# A minibinder against a folate pathway kinase

Our target is 2-amino-4-hydroxy-6-hydroxymethyldihydropteridine pyrophosphokinase from Bacteroidota, and this sequence may represent one domain of it: MNRAVLLLGSNKGDSESILKIAVAALSSLANPQSKMVLSSIYESEPWGFDADRWFLNMAVIMETPMSAGELLSEILKIEARLGRVRDKTQSRSLREVRSAYNSREIDIDIILFNSEIIQEDSLIVPHPRMHLRRFVLEPIVQIAPDDIHPGFNLTLLRLLEKCKDTSVVRRLS

We start from this 76-residue minibinder: QKRRVVYIDIKGFENKNFRMIAYMIQYEIKEGGMSREELREYLEALLELYLENGLISEAQAKRVRKRIEKYLERYQ

The two are predicted to dock like this:
Amino acid sequence: MNRAVLLLGSNKGDSESILKIAVAALSSLANPQSKMVLSSIYESEPWGFDADRWFLNMAVIMETPMSAGELLSEILKIEARLGRVRDKTQSRSLREVRSAYNSREIDIDIILFNSEIIQEDSLIVPHPRMHLRRFVLEPIVQIAPDDIHPGFNLTLLRLLEKCKDTSVVRRLS
Amino acid sequence: QKRRVVYIDIKGFENKNFRMIAYMIQYEIKEGGMSREELREYLEALLELYLENGLISEAQAKRVRKRIEKYLERYQ
Repeated sequence: MNRAVLLLGSNKGDSESILKIAVAALSSLANPQSKMVLSSIYESEPWGFDADRWFLNMAVIMETPMSAGELLSEILKIEARLGRVRDKTQSRSLREVRSAYNSREIDIDIILFNSEIIQEDSLIVPHPRMHLRRFVLEPIVQIAPDDIHPGFNLTLLRLLEKCKDTSVVRRLS
Repeated sequence: QKRRVVYIDIKGFENKNFRMIAYMIQYEIKEGGMSREELREYLEALLELYLENGLISEAQAKRVRKRIEKYLERYQ
């Protein structure tokens, strides 16, 4: 049985509902004998941009019998299904409809997988930028403060304390 | 996407901490979003973090810096 720490993100429209749909999809991949652990939802500024469109993020801890590669494959299917449904409905007006339906896009990242370091073309775990951004660290520290980043050999709480990102990150729920 | 193809020989680093540092620099090289000087600044930030937490010595930091710098000179 494997333990994964995931970060979910959405930046459009009814982002809270999209996060909930993604959590439900992830629950079907999880060990039915254990509860997933969910962080609060956090609102944050977009990556590297001074923009009016803020991101919602939340972290999930789940147990799964899948390998990290198998989990990534299922994550990609979930992301495609949520985006693919909009793609099917907008094949005639991609630019206009894409702008209206970007609110349903979801990003699901594997942040930690057990205590493993995975450095493959398609999958890098821990995420190579997780230590740089408060919007990543705040949700995961809420639910896994004592987890060890295997690359830095530091707790996630310690990484947050050292993080130099001054972006505004607010807990919403 | 504009990029220079520079590949750090990560397997050539004998220490897991060195390999992790090299991997993070290589990731940013592949992404193409940092200039050579920005990569140097990032390398220094990574070395500082590893030094402060006792993961590498000053001598090790100097060695890793020198080895990665050889790759960065070819970047761009």

The site on the target is mostly loop, including I117, P126, P128, R129 and the stretch from H149 to L154. Strands contribute Q119 and I124, and helices add H131, L132, L159 and K162. The binder's first helix lies along I117, I124 and R129, while its second faces H131, F152 and K162.

Every structure you meet here is computed, and every change in binding is a model's judgment of the interface, with nothing measured. We build each mutant on the running best and compare the two.

## The first helix, from I117 to R129

We begin with M20->F and E31->Q on the binder. M20 rests against the target's I117 and G151, while E31 only grazes R129. Predicted binding by this mutant surpasses that of the starting design, so both mutations carry forward.

F20 keeps the methionine's partners and adds H149 and F152, and Q31 remains marginal. Elsewhere on the binder, M24 picks up P128 and L55 leaves F152. A broad ring covering more of the target's loop is a plausible reason, though this pair cannot separate the two mutations.

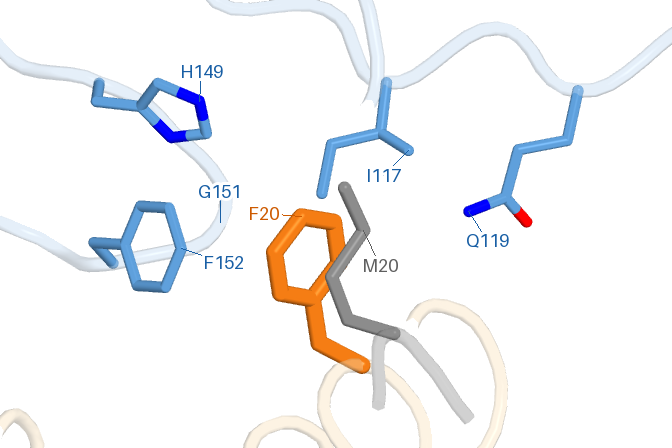
M20->F is shown with the old side chain in gray, the new one in orange, and target residues including I117, H149, G151 and F152 in blue. Throughout, dashed lines are the polar contacts of just the one model drawn; the discussion ignores those that don't recur across predictions.

Next come Y27->Q and E28->Q. The binder's Y27 lies across the target's I124, P128 and R129, and E28 forms a salt bridge with that same arginine. Expected affinity decreases sharply relative to the running best.

The model cannot place this mutant reliably, so we have no new contacts to read. Giving up an aromatic face and a charge pair together probably leaves little to hold this patch.

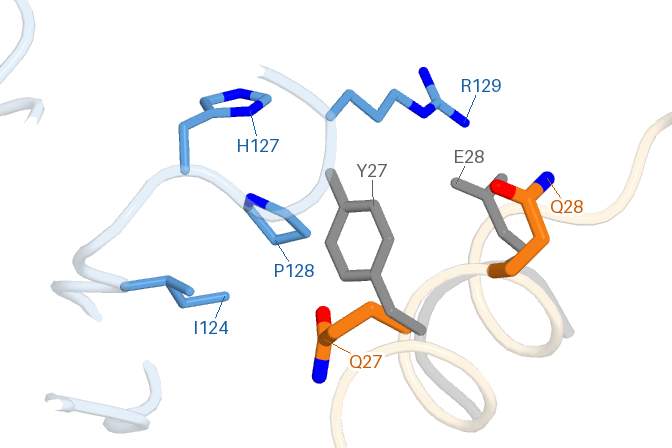
Y27->Q and E28->Q are overlaid on the earlier design's pose, beside the target's I124, P128 and R129.

Now take F20->I with E28->R, changing the ring that covers I117 and the H149 loop, and the acid that pairs with R129. If you make these mutations, predicted binding goes far down.

Again, no trustworthy arrangement emerges. Isoleucine is shorter than phenylalanine, and arginine would bring a positive charge up to R129. Either could be responsible.

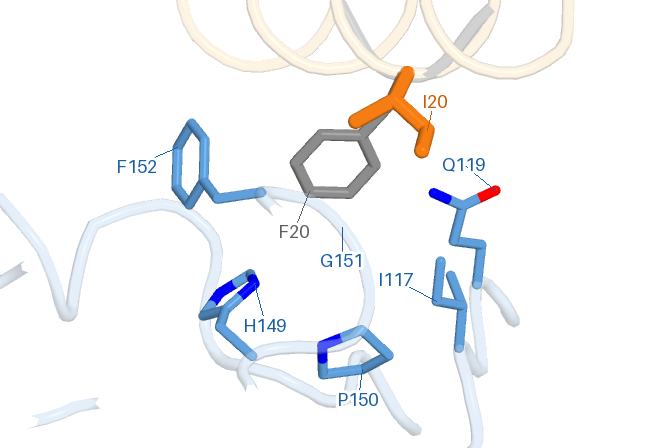
F20->I is superimposed on the earlier design's pose, near the target's I117, H149, G151 and F152.

The next mutant combines E28->A with L55->Q. Besides the partner of R129, this changes a binder loop residue that now leans on the target's N153. Modelled binding trails the running best by a wide margin.

Where this binder would sit is uncertain. Every mutant so far that removes E28 behaves this way, which suggests that the salt bridge matters, but each carries a second mutation too.

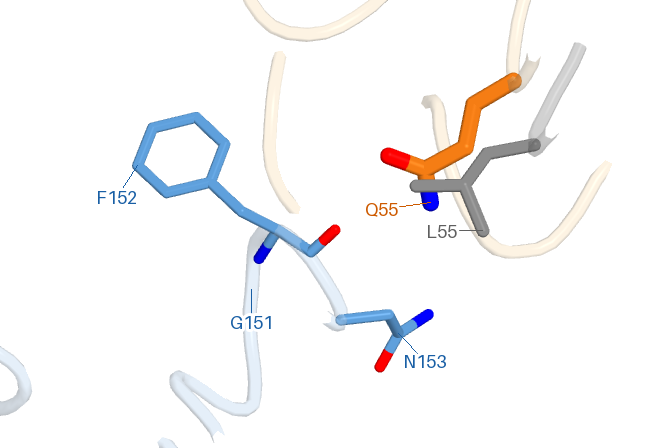
L55->Q is drawn with the target's G151, F152 and N153.

## The second helix, from H131 to K162

On the other helix, we make E52->P alone. The binder's E52 forms a salt bridge with the target's K162. Predicted affinity increases relative to the running best, and we keep the proline.

P52 only brushes K162, and the neighboring N53 loses its contact with L154, so the contacts do not explain the gain. Proline restricts the backbone and might reshape the end of this helix, but that is conjecture.

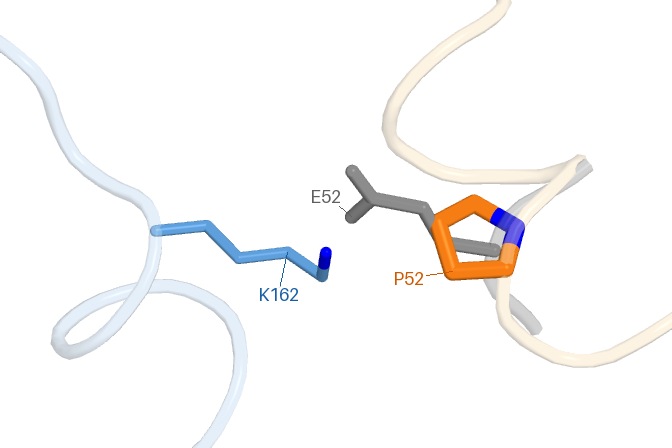
E52->P appears beside the target's K162.

Consider Y42->L. This binder tyrosine hydrogen bonds to the target's H131 and packs against L132. Make this mutation, and computed binding drops steeply.

L42 finds no lasting contact with the target, although N53 regains L154. Leucine is hydrophobic, but it probably lacks the reach for this spot, and it has no hydroxyl to offer the histidine.

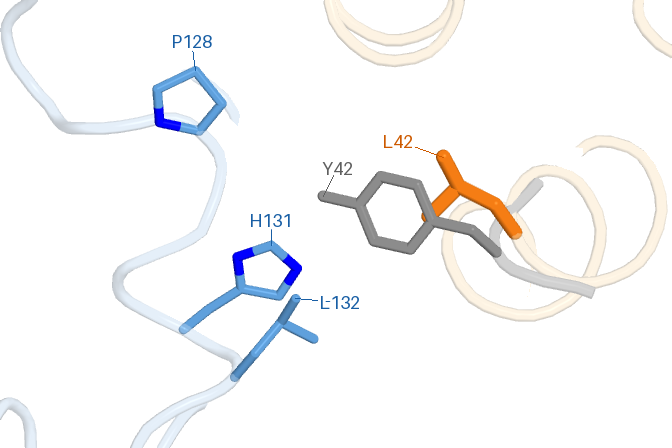
Y42->L is shown near the target's P128, H131 and L132.

Then we have E48->Q and P52->Q, at binder positions that only skim the target's K162. This mutant's predicted binding falls well behind that of the running best.

Q48 has no consistent partner, Q52 still skims K162, and N53 again meets L154. Such small contact changes hardly account for so large a loss. The proline's backbone constraint or the negative charge near K162 could be what is missing.

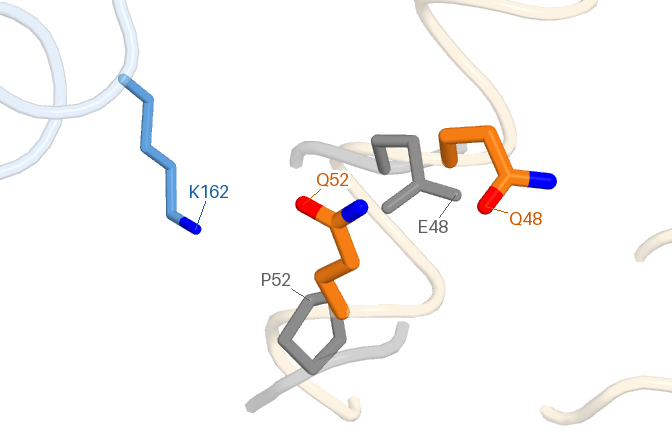
E48->Q and P52->Q are drawn with the target's K162.

Now we pair Y42->N with E48->K, replacing the tyrosine on H131 and L132 and the glutamate at the fringe of K162. Modelled affinity is greatly reduced relative to the running best.

Neither new side chain settles on the target. Asparagine can hydrogen bond but is presumably too short here, and lysine puts a like charge near K162. We cannot divide the loss between them.

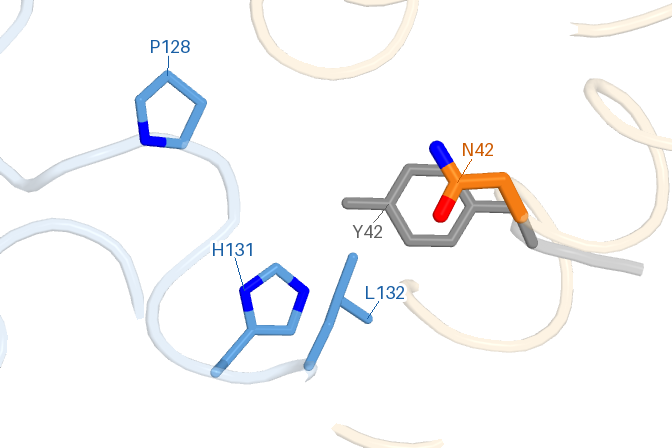
Y42->N is shown with the target's P128, H131 and L132.

## Around F152

The binder's L46 and L49 both press on the target's F152, and L49 also reaches L154, L159 and K162. We make L46->A and L49->I. With these mutations, predicted binding goes down heavily.

A46 scarcely reaches F152, and I49 touches F152 and H131 but loses the leucine's other partners. Nearby, Y42 moves its hydrogen bond from H131 to the backbone of P128, M24 shifts from P128 to F152, and N53 touches L154. A smaller side chain and a differently branched one seem to unsettle the whole cluster.

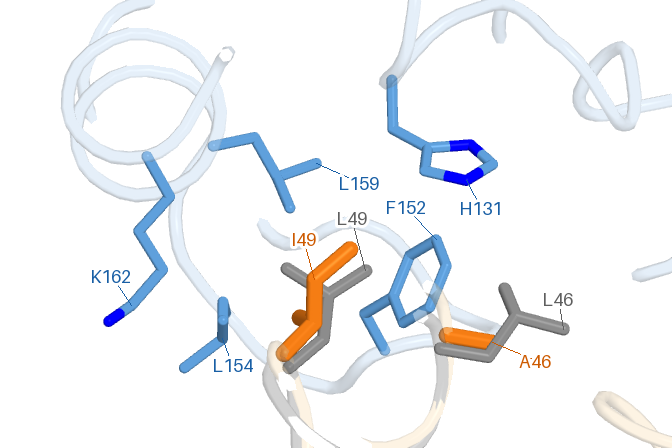
L46->A and L49->I are shown among the target's H131, F152, L154, L159 and K162.

## Along the strands and neighboring loops

Back on the first helix, we try Y23->L, where the tyrosine lies against the target's Q119 and I124. Predicted binding by this mutant resembles that of the running best, which stays in place.

L23 keeps Q119 and lets go of I124. Apparently this position has little need of a ring or a hydroxyl.

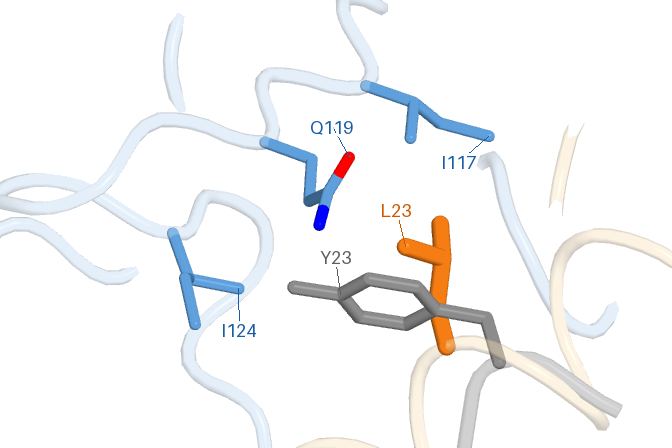
Y23->L is drawn beside the target's I117, Q119 and I124.

Next are Y27->W and L46->Y, enlarging the binder residue on I124, P128 and R129 and one of those on F152. Expected affinity decreases greatly relative to the running best.

The model gives no dependable placement for this mutant. One or both larger side chains may crowd the interface, but we have no contacts to confirm it.

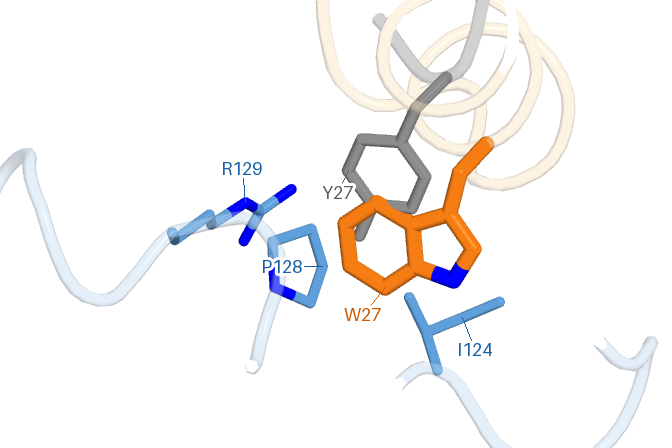
Y27->W is shown with the target's I124, P128 and R129.

Here is F20->N on its own, at the ring that spans the target's I117, H149, G151 and F152. If you make it, computed binding goes down a long way.

N20 hydrogen bonds to Q119 but abandons the ring's packing. M24 swings from P128 to F152, and L55 also meets F152. The new polar bond seems a poor trade for a broad nonpolar surface.

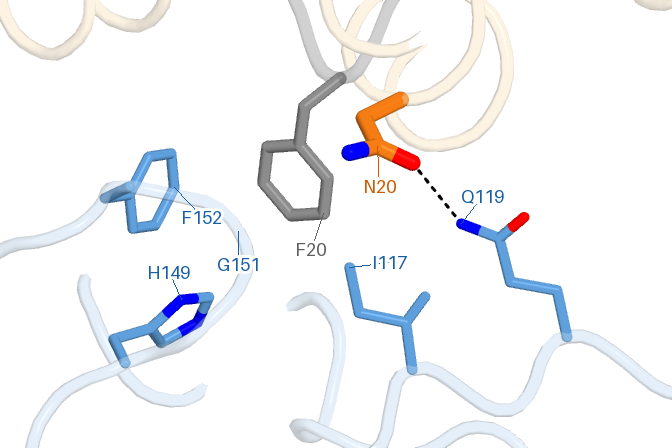
F20->N appears near the target's I117, Q119, H149, G151 and F152.

Now we combine Y23->L with L55->T. Y23 sits on the target's Q119 and I124, and in the running best L55 makes only glancing contact with F152 and N153. Predicted binding surpasses that of the running best, and both mutations carry forward.

This time L23 touches both Q119 and I124, while T55 just grazes N153. Since Y23->L alone made little difference, the threonine probably tips the balance, by itself or together with the leucine. A small polar residue may suit this loop, though the contacts offer no clear explanation.

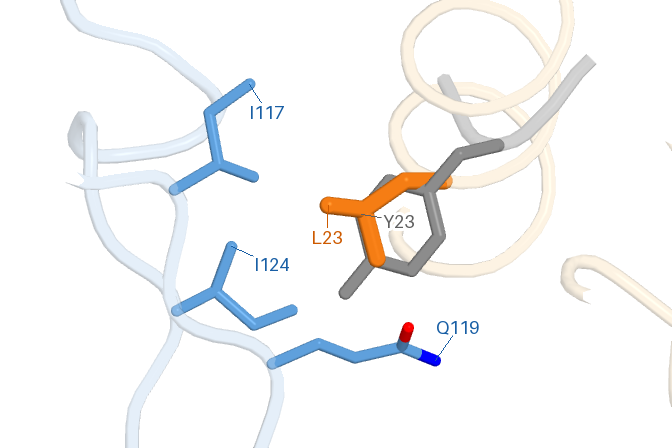
Y23->L is shown against the target's I117, Q119 and I124.

## The patches at L159, H131 and I117

Take L49->A alone. This binder leucine nestles among the target's F152, L154, L159 and K162. Modelled affinity falls far below that of the running best.

A49 retains only F152. The binder's N17 and Y50 gain hydrogen bonds to the backbones of G151 and F152, respectively, and M24 picks up F152, but these do not compensate. Alanine, like isoleucine earlier, misses L154, L159 and K162, so leucine's length and shape both appear to count.

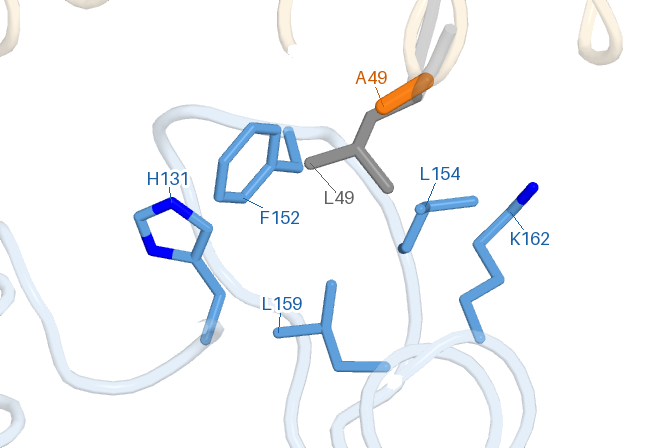
L49->A is drawn among the target's F152, L154, L159 and K162.

We turn to Y42->E, again changing the binder's link to H131 and L132. Make this mutation, and predicted binding weakens severely.

E42 has no stable hold on the target, although E48 gains a salt bridge with K164. Leucine, asparagine and glutamate all lose touch here, which suggests that the site calls for tyrosine's combination of a long, flat body and a polar tip.

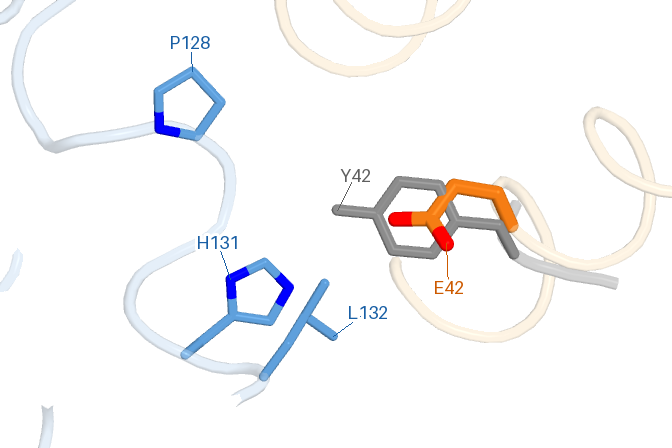
Y42->E is shown near the target's P128, H131 and L132.

Now consider F20->M, which restores the starting residue. In the running best, F20 covers the target's I117, P126, H149, G151 and F152. Computed binding by this mutant trails far behind.

M20 holds only I117 and P126. The binder's N17 loses its hydrogen bond to N153, while N53 bonds to that residue's backbone, M24 gains F152 and L46 gains H131. This mutant isolates the ring's contribution, and together with the isoleucine and asparagine mutants it suggests that a broad aromatic face fits best.

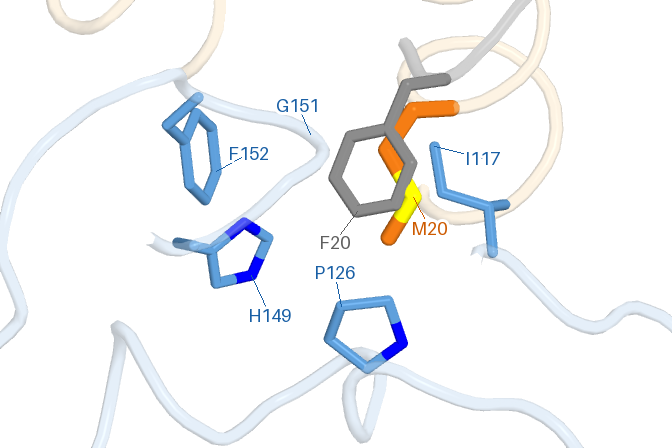
F20->M is shown with the target's I117, P126, H149, G151 and F152.

## What this target wants

The best design overall carries M20->F, Y23->L, E31->Q, E52->P and L55->T. Its interface is modelled with confidence, and its predicted binding is far stronger than that of the start. Here is its sequence: QKRRVVYIDIKGFENKNFRFIALMIQYEIKQGGMSREELREYLEALLELYLPNGTISEAQAKRVRKRIEKYLERYQ

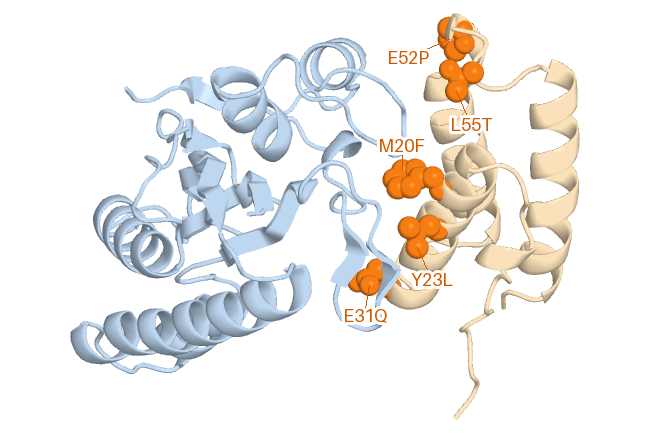
The whole final complex shows the target in pale blue and the binder in pale orange, with orange spheres marking side chains that differ from the start.

The predictions most clearly favor three binder side chains: phenylalanine at 20 between I117 and the H149 loop, tyrosine at 42 against H131 and L132, and leucine at 49 among F152, L154, L159 and K162. They also favor keeping Y27 on I124 and P128, an acid at 28 facing R129, and a medium-sized hydrophobe at 46 on F152, though those positions were changed only in pairs. N17, M24 and Y50 complete the modelled interface but were never varied.

There is more freedom at the edges. Position 23 accepts leucine, the predictions favor proline over a salt-bridging glutamate at 52, and threonine appears to suit 55.

The predictions argue against shrinking the central side chains or trading their packing for a stray polar contact. More tentatively, they discourage extra bulk at 27 and 46, and positive charges facing R129 or K162.